The target is an endonuclease domain-containing protein from Pseudomonadota.

Target sequence: MRRNMTDAEALMWQLLRNRRLASAKFRRQHPVGRYILDFYCDDKRLAVELDGGQHGEALVYDQTRDAWLENRGIRVLRFWNNEVLSETEAVLEVIYSALV

Starting binder sequence: MIALYKRQLADYLVEIVKLRHAAEATRGQGPKNKQKKKEYEETIDKFYKVFKKLKAAKAEEAAQ

The predicted pose of the binder on its target:
């Protein structure tokens, strides 16, 4: 089965793989519980999630998911796909700050 | 200098996206595909060199 990555997911993976950001090891599509995390660094227990949907439509689901992850010690950073593509350095700064 | 680095990062990101598409478009074409993948990796390295400069510049500004 071919994996269908958005341009934002492809860009983010290329920027995160090979320990390129703060020497952190990220894994793609990492399962945890009933959730699959877009990008996950186990050493820092940090998840990076990309959303293509509109703000607010899945608010309750996102809150439940984030609370479940936080309760298990996993911090979640969430970005819109367009932020990744148009504000890339700012997104990387936020992620970098969470890793150090 | 911060504005210059931000512009350089934006330019590199445009090139990175183009090179990813070129690598996909040349899949199975041997040396041409290998060259595009090499350019892609080199451009990502250049991006991160500027990103480190931007972080250093921001840290210096904040210390003043």
């Amino acid at each position: 089965m071919r994996r269908n990555m958005t341009d934002a997911e492809a860009l983010m993976w290329q920027l995160l793989r090979n320990r390129r950001l703060a020497s952190a090891k990220f894994r793609r599509q990492h399962p945890v519980g009933r959730y699959i995390l877009d990008f996950y660094c186990d050493d820092k227990r940090l998840a990076v999630e990309l959303d293509g949907g509109q703000h607010g439509e899945a608010l309750v689901y996102d809150q439940t998911r984030d609370a479940w992850l936080e309760n298990r010690g996993i911090r979640v950073l969430r970005f819109w796909n367009n932020e990744v593509l148009s504000e890339t350095e700012a997104v990387l700064e936020v992620i970098y700050s969470a890793l150090v | 200098m911060i504005a210059l680095y931000k512009r350089q990062l934006a330019d590199y990101l445009v090139e990175i996206v183009k090179l990813r598409h070129a690598a996909e478009a040349t899949r199975g074409q041997g040396p041409k595909n290998k060259q595009k993948k090499k350019e892609y990796e080199e451009t990502i390295d250049k991006f991160y060199k500027v990103f480190k400069k931007l972080k250093a510049a921001k840290a210096e500004e904040a210390a003043q």

Every structure and every effect on binding described here is predicted by computation, not measured.

## Mutant 1: p.Leu9Ser

In silico, p.Leu9Ser performs on a par with the starting design, which remains the running best. Leu9, on the binder's first helix, rests against target Glu89. Serine keeps that contact and adds a hydrogen bond to the same glutamate, so the polar interaction may make up for the lost hydrocarbon surface.

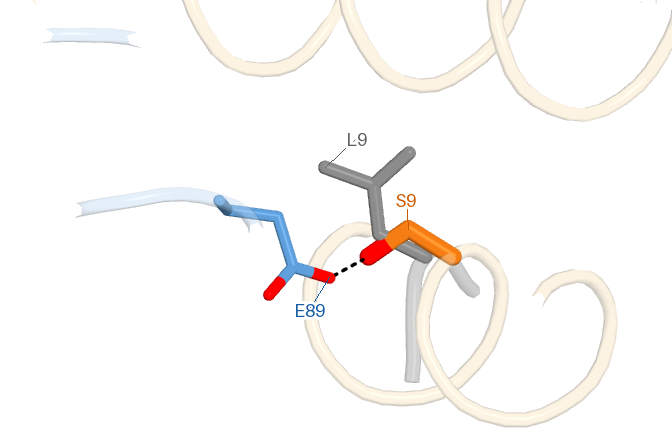
Close-up of p.Leu9Ser beside target Glu89, with the old side chain in gray, the new one in orange and the target in blue. Throughout, dashed lines are the polar contacts of just the one model drawn; a bond that most other predictions lack is treated as absent in the text.

## Mutant 2: p.Ile44Met

On the second helix, p.Ile44Met underperforms the running best in silico. Binder Ile44 lies against target Arg20, whereas the methionine mutant cannot be placed reliably on the target. Both side chains are hydrophobic, which suggests that the compact, branched shape of isoleucine matters here.

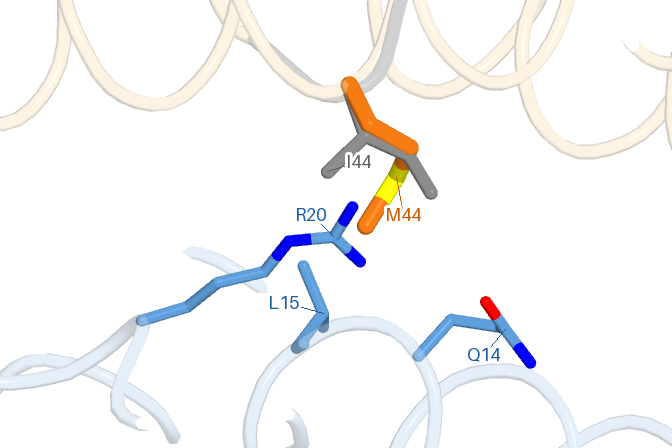
The p.Ile44Met mutation with target Gln14, Leu15 and Arg20.

## Mutant 3: p.Leu9Lys

The p.Leu9Lys mutant underperforms in silico. Since the original leucine touches target Glu89, a lysine might be expected to form a salt bridge, but no dependable model of the complex emerges. Given that serine is tolerated, the trouble may be lysine's length or charge more than the loss of leucine.

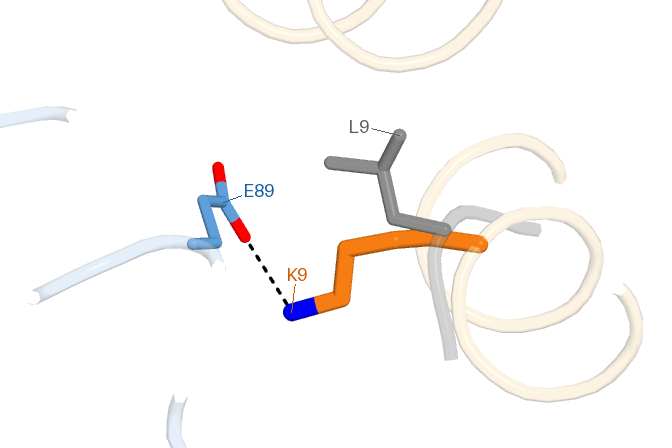
The p.Leu9Lys mutation next to target Glu89.

## Mutant 4: p.Leu13His

With p.Leu13His in its first helix, the binder underperforms the running best in silico. Leu13 sits against target Leu11 and Thr88, and with histidine the binding arrangement becomes uncertain. A flat, polar ring is probably a poor partner for the nonpolar surface that a leucine and a threonine methyl group can offer.

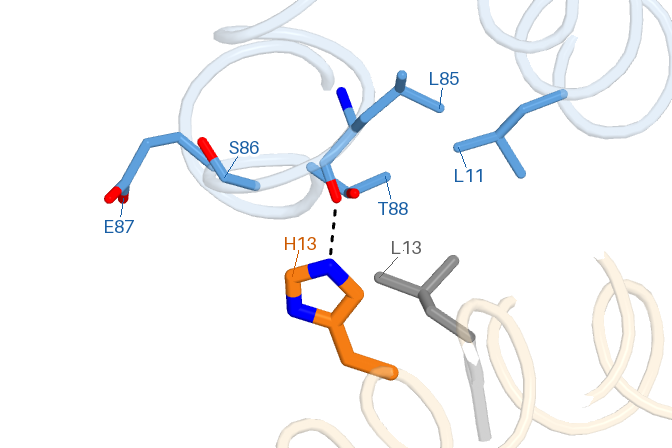
The site of p.Leu13His, with target Leu11, Leu85, Ser86, Glu87 and Thr88.

## Mutant 5: p.Phe51Met

The second-helix mutation p.Phe51Met underperforms in silico. Binder Phe51 reaches target Leu21, Leu92 and Glu93, linking a loop of the target to one of its helices. The mutant's contacts cannot be read with confidence, but flexible methionine plausibly fails to span these residues as a broad, rigid ring does.

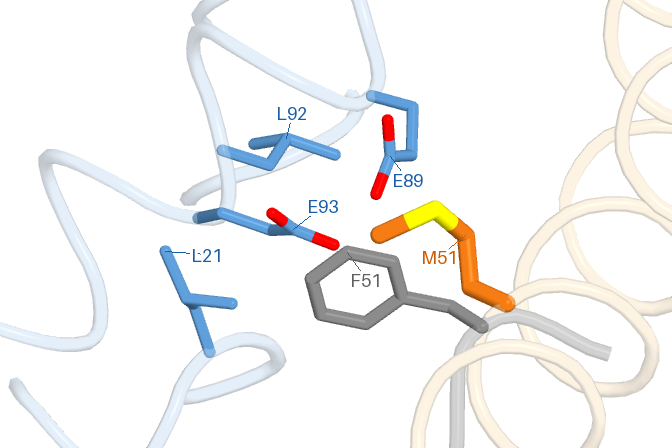
The p.Phe51Met mutation among target Leu21, Glu89, Leu92 and Glu93.

## Mutant 6: p.Phe47Val

In silico, p.Phe47Val underperforms the running best. One helical turn from binder Phe51, Phe47 makes hydrophobic contact with target Leu15 and Leu92. The valine mutant has no well-defined position on the target, perhaps because its side chain, though nonpolar, is too short to reach those leucines.

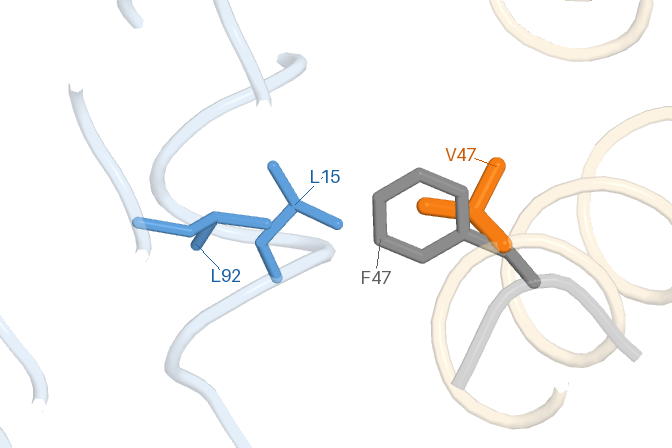
Close-up of p.Phe47Val with target Leu15 and Leu92.

## Mutant 7: p.Ile44Glu

A binder carrying p.Ile44Glu underperforms in silico. Glutamate could in principle turn the isoleucine's contact with target Arg20 into a salt bridge, yet the predicted complex is unreliable. Binder Glu41 already pairs with that arginine in the running best, so another acid may add little while giving up a nonpolar contact.

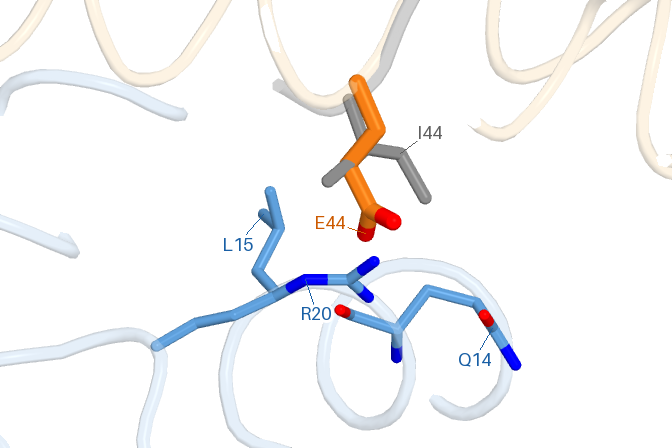
The p.Ile44Glu mutant laid onto the earlier design's pose, with target Gln14, Leu15 and Arg20.

## Mutant 8: p.Phe51Val

The p.Phe51Val mutant also underperforms the running best in silico. It removes the ring that meets target Leu21, Leu92 and Glu93, and how it would sit on the target is unresolved. With both valine and methionine falling short, hydrophobicity alone appears insufficient at this position.

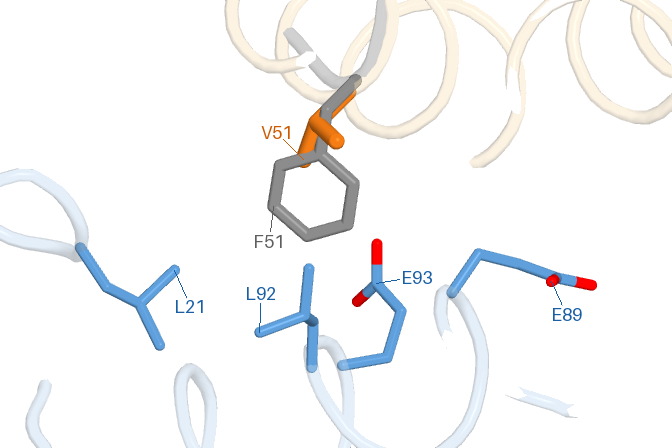
The p.Phe51Val mutant superimposed on the earlier design's pose, with target Leu21, Glu89, Leu92 and Glu93.

## Mutant 9: p.Leu54Ala

Further along the second helix, p.Leu54Ala underperforms in silico. Leu54 only grazes target Glu89, yet the alanine mutant yields no trustworthy binding geometry. So faint a contact does not explain the result, and the leucine may instead help support the binder's own structure.

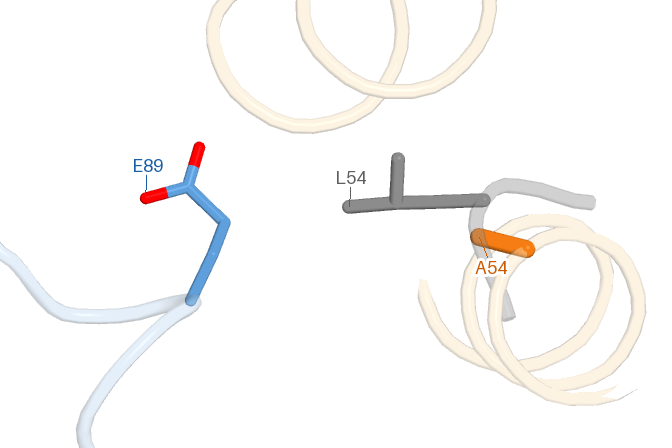
The p.Leu54Ala mutation beside target Glu89.

## Mutant 10: p.Ile44Tyr

Compared with the running best, p.Ile44Tyr underperforms in silico. A large aromatic side chain replaces the isoleucine against target Arg20, and the binder's placement becomes doubtful. Methionine, glutamate and tyrosine differ widely in chemistry, but all are longer than isoleucine and lack its branch next to the backbone, which points to a requirement of shape.

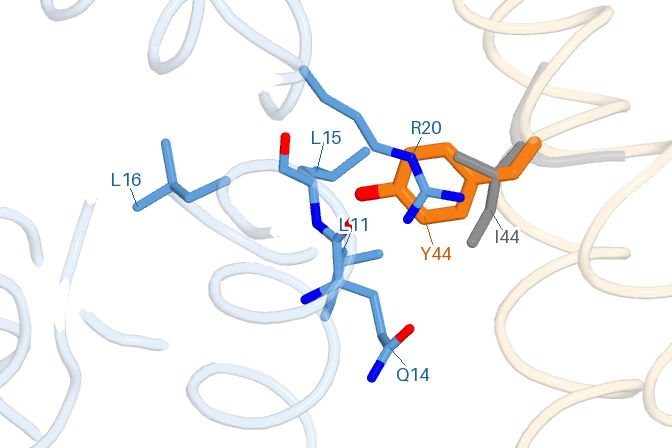
The p.Ile44Tyr mutant overlaid on the earlier design's pose, with target Leu11, Gln14, Leu15, Leu16 and Arg20.

## Mutant 11: p.Lys6His

Early in the first helix, p.Lys6His underperforms in silico, leaving the starting design as the running best. Lys6 makes only marginal contact with target Glu89, and the histidine mutant is too uncertainly placed to assign contacts. Losing a positive charge near the glutamate could contribute, though the contacts do not settle the cause.

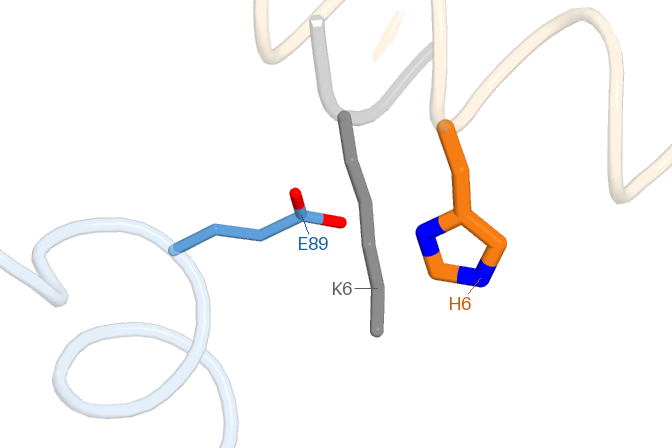
Close-up of p.Lys6His with target Glu89.

## Mutant 12: p.Lys55Met

The p.Lys55Met mutant outperforms the starting design in silico by a wide margin and becomes the running best. At this second-helix position, lysine and methionine both lie against target Glu93 and Tyr96. The new contacts appear elsewhere: binder Lys6 now meets target Glu89, binder Phe51 extends to target Tyr96, and binder Lys58 touches target Glu93.

Methionine offers a similar reach without a charged tip that needs to stay hydrated. It probably suits the tyrosine ring better and lets the binder settle more closely along this target helix.

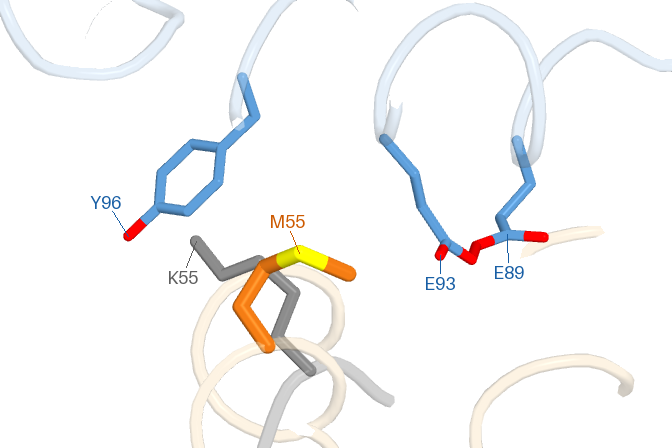
The p.Lys55Met mutation with target Glu89, Glu93 and Tyr96.

## Mutant 13: p.Phe47His

Added to the running best, which now carries Met55, p.Phe47His underperforms severely in silico. Phenylalanine contacts target Leu15 and Leu92, while histidine leaves the complex without a credible arrangement. Valine keeps the nonpolar character and histidine keeps a ring, yet neither suffices, so the site seems to need size and hydrophobicity together.

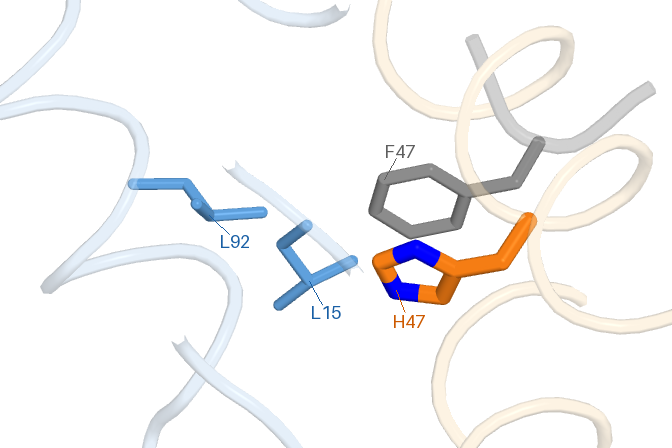
The site of p.Phe47His, with target Leu15 and Leu92.

## Mutant 14: p.Leu9Tyr

In silico, p.Leu9Tyr greatly underperforms the running best. Leucine still lies against target Glu89 in this background, but the tyrosine mutant's fit to the target cannot be established. With serine tolerated and both lysine and tyrosine disfavored, binder position 9 probably has little room for anything longer than leucine.

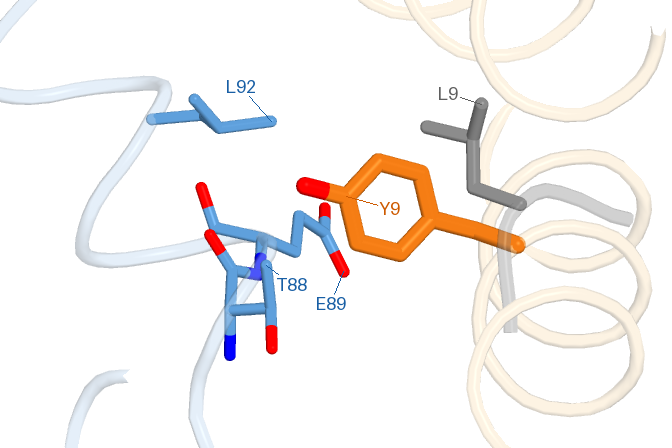
The p.Leu9Tyr mutation near target Thr88, Glu89 and Leu92.

## Mutant 15: p.Val17Asn

The first-helix mutation p.Val17Asn outperforms the running best in silico and is carried forward with Met55. Neither valine nor asparagine makes a persistent contact with the target, and the only change at the interface is that binder Arg20 stops touching target Ala10. The contacts therefore do not account for the gain.

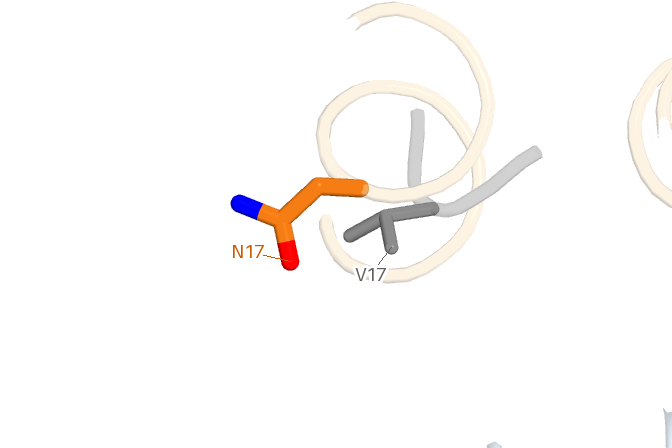
Close-up of p.Val17Asn, with no target residue near enough to be drawn.

## Mutant 16: p.Tyr40Met

With p.Tyr40Met, the binder far outperforms the running best in silico, and Met40 is kept alongside Asn17 and Met55. Like the tyrosine before it, this second-helix methionine rests against target Gln14. On the first helix, binder Arg20 gains a contact with target Leu11, and binder His21 forms a hydrogen bond to target Asp7. One reading is that the slimmer, more flexible side chain lets this end of the binder approach the target more closely.

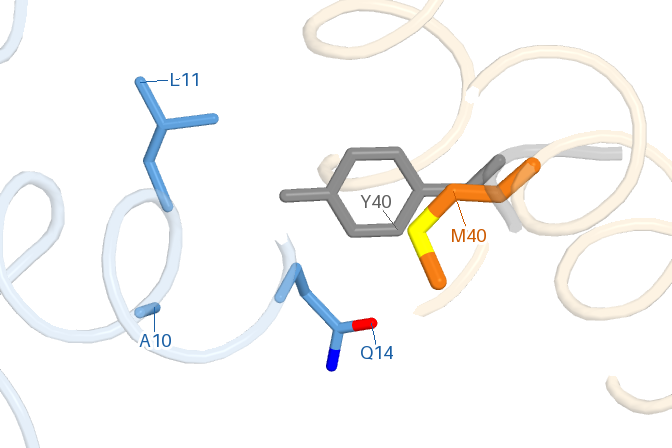
The p.Tyr40Met mutation with target Ala10, Leu11 and Gln14.

## Mutant 17: p.Arg20Glu

The charge reversal p.Arg20Glu underperforms heavily in silico and is not kept. Binder Arg20 forms a salt bridge with target Asp7 and leans against target Leu11, whereas glutamate holds no lasting contact. The hydrogen bond from binder His21 to target Asp7 also disappears, and a contact gained between binder Phe47 and target Leu15 does not compensate. Replacing attraction to the aspartate with repulsion likely loosens this end of the modelled interface.

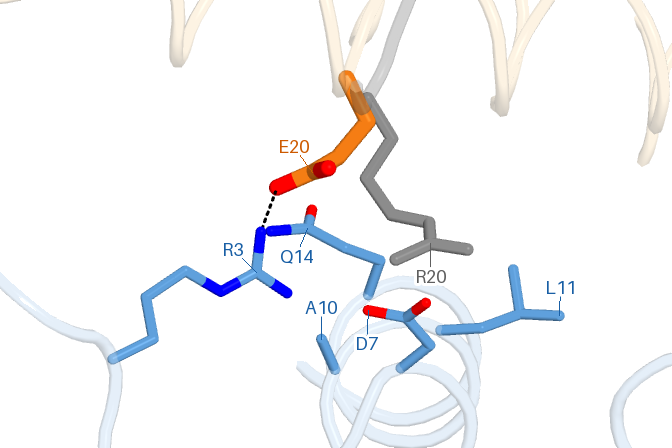
The binder's p.Arg20Glu mutation with target Arg3, Asp7, Ala10, Leu11 and Gln14.

## Mutant 18: p.Lys58Thr

The p.Lys58Thr mutant roughly matches the running best in silico, so lysine stays. Toward the end of the second helix, Lys58 touches target Glu93 and forms a salt bridge with it, while threonine makes no consistent contact. This ion pair seems to contribute little, as is common where water competes for the charges at the rim of an interface.

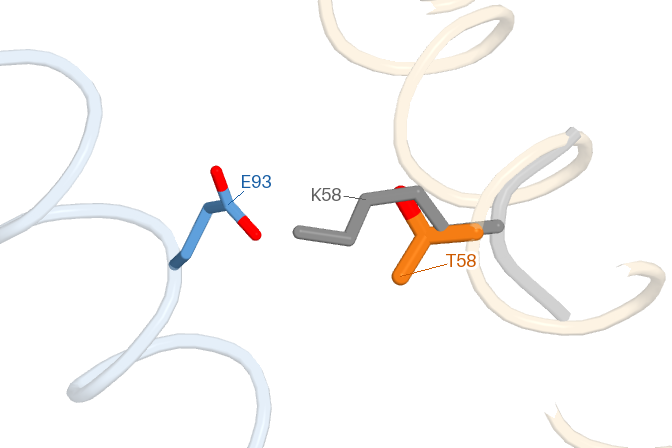
The p.Lys58Thr mutation beside target Glu93.

## The best design and what the target wants

The best design of the series combines p.Val17Asn, p.Tyr40Met and p.Lys55Met, and it far outperforms the starting design in silico. Its interface is predicted with confidence.

Final binder sequence: MIALYKRQLADYLVEINKLRHAAEATRGQGPKNKQKKKEMEETIDKFYKVFKKLMAAKAEEAAQ

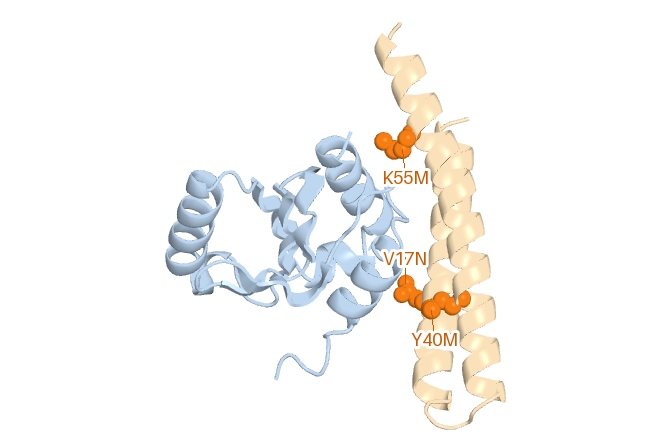
The whole final complex, with the target in pale blue, the binder in pale orange and the side chains that differ from the start as orange spheres.

The predictions favor a hydrophobic center built on the binder's second helix. Large nonpolar rings suit positions 47 and 51, which together cover target Leu21, Leu92, Glu93 and Tyr96, and compact isoleucine suits position 44 against target Arg20. On either side, methionine is strongly preferred to tyrosine at 40, against target Gln14, and to lysine at 55, against target Glu93 and Tyr96. Leucine is worth retaining at binder positions 13 and 54, although each is compared with only one alternative.

Among the polar positions, the predictions favor keeping binder Arg20 opposite target Asp7, while the salt bridge from binder Lys58 appears dispensable. Asparagine is preferred to valine at binder position 17 for reasons the contacts do not show. Binder Glu41 pairs with target Arg17 and Arg20, binder Tyr48 hydrogen-bonds to the backbone of target Leu15, and binder His21 hydrogen-bonds to target Asp7, but no mutant tests these three side chains.

The changes predicted to weaken binding are smaller or more polar residues at binder positions 47 and 51, longer ones at 9 and 44, histidine at 6 or 13, alanine at 54 and an acid at 20. A nearby opposite charge on the target is not reason enough to add a charged residue: at binder positions 9, 44 and 55, the predictions prefer a well-fitting nonpolar side chain to the complementary charge.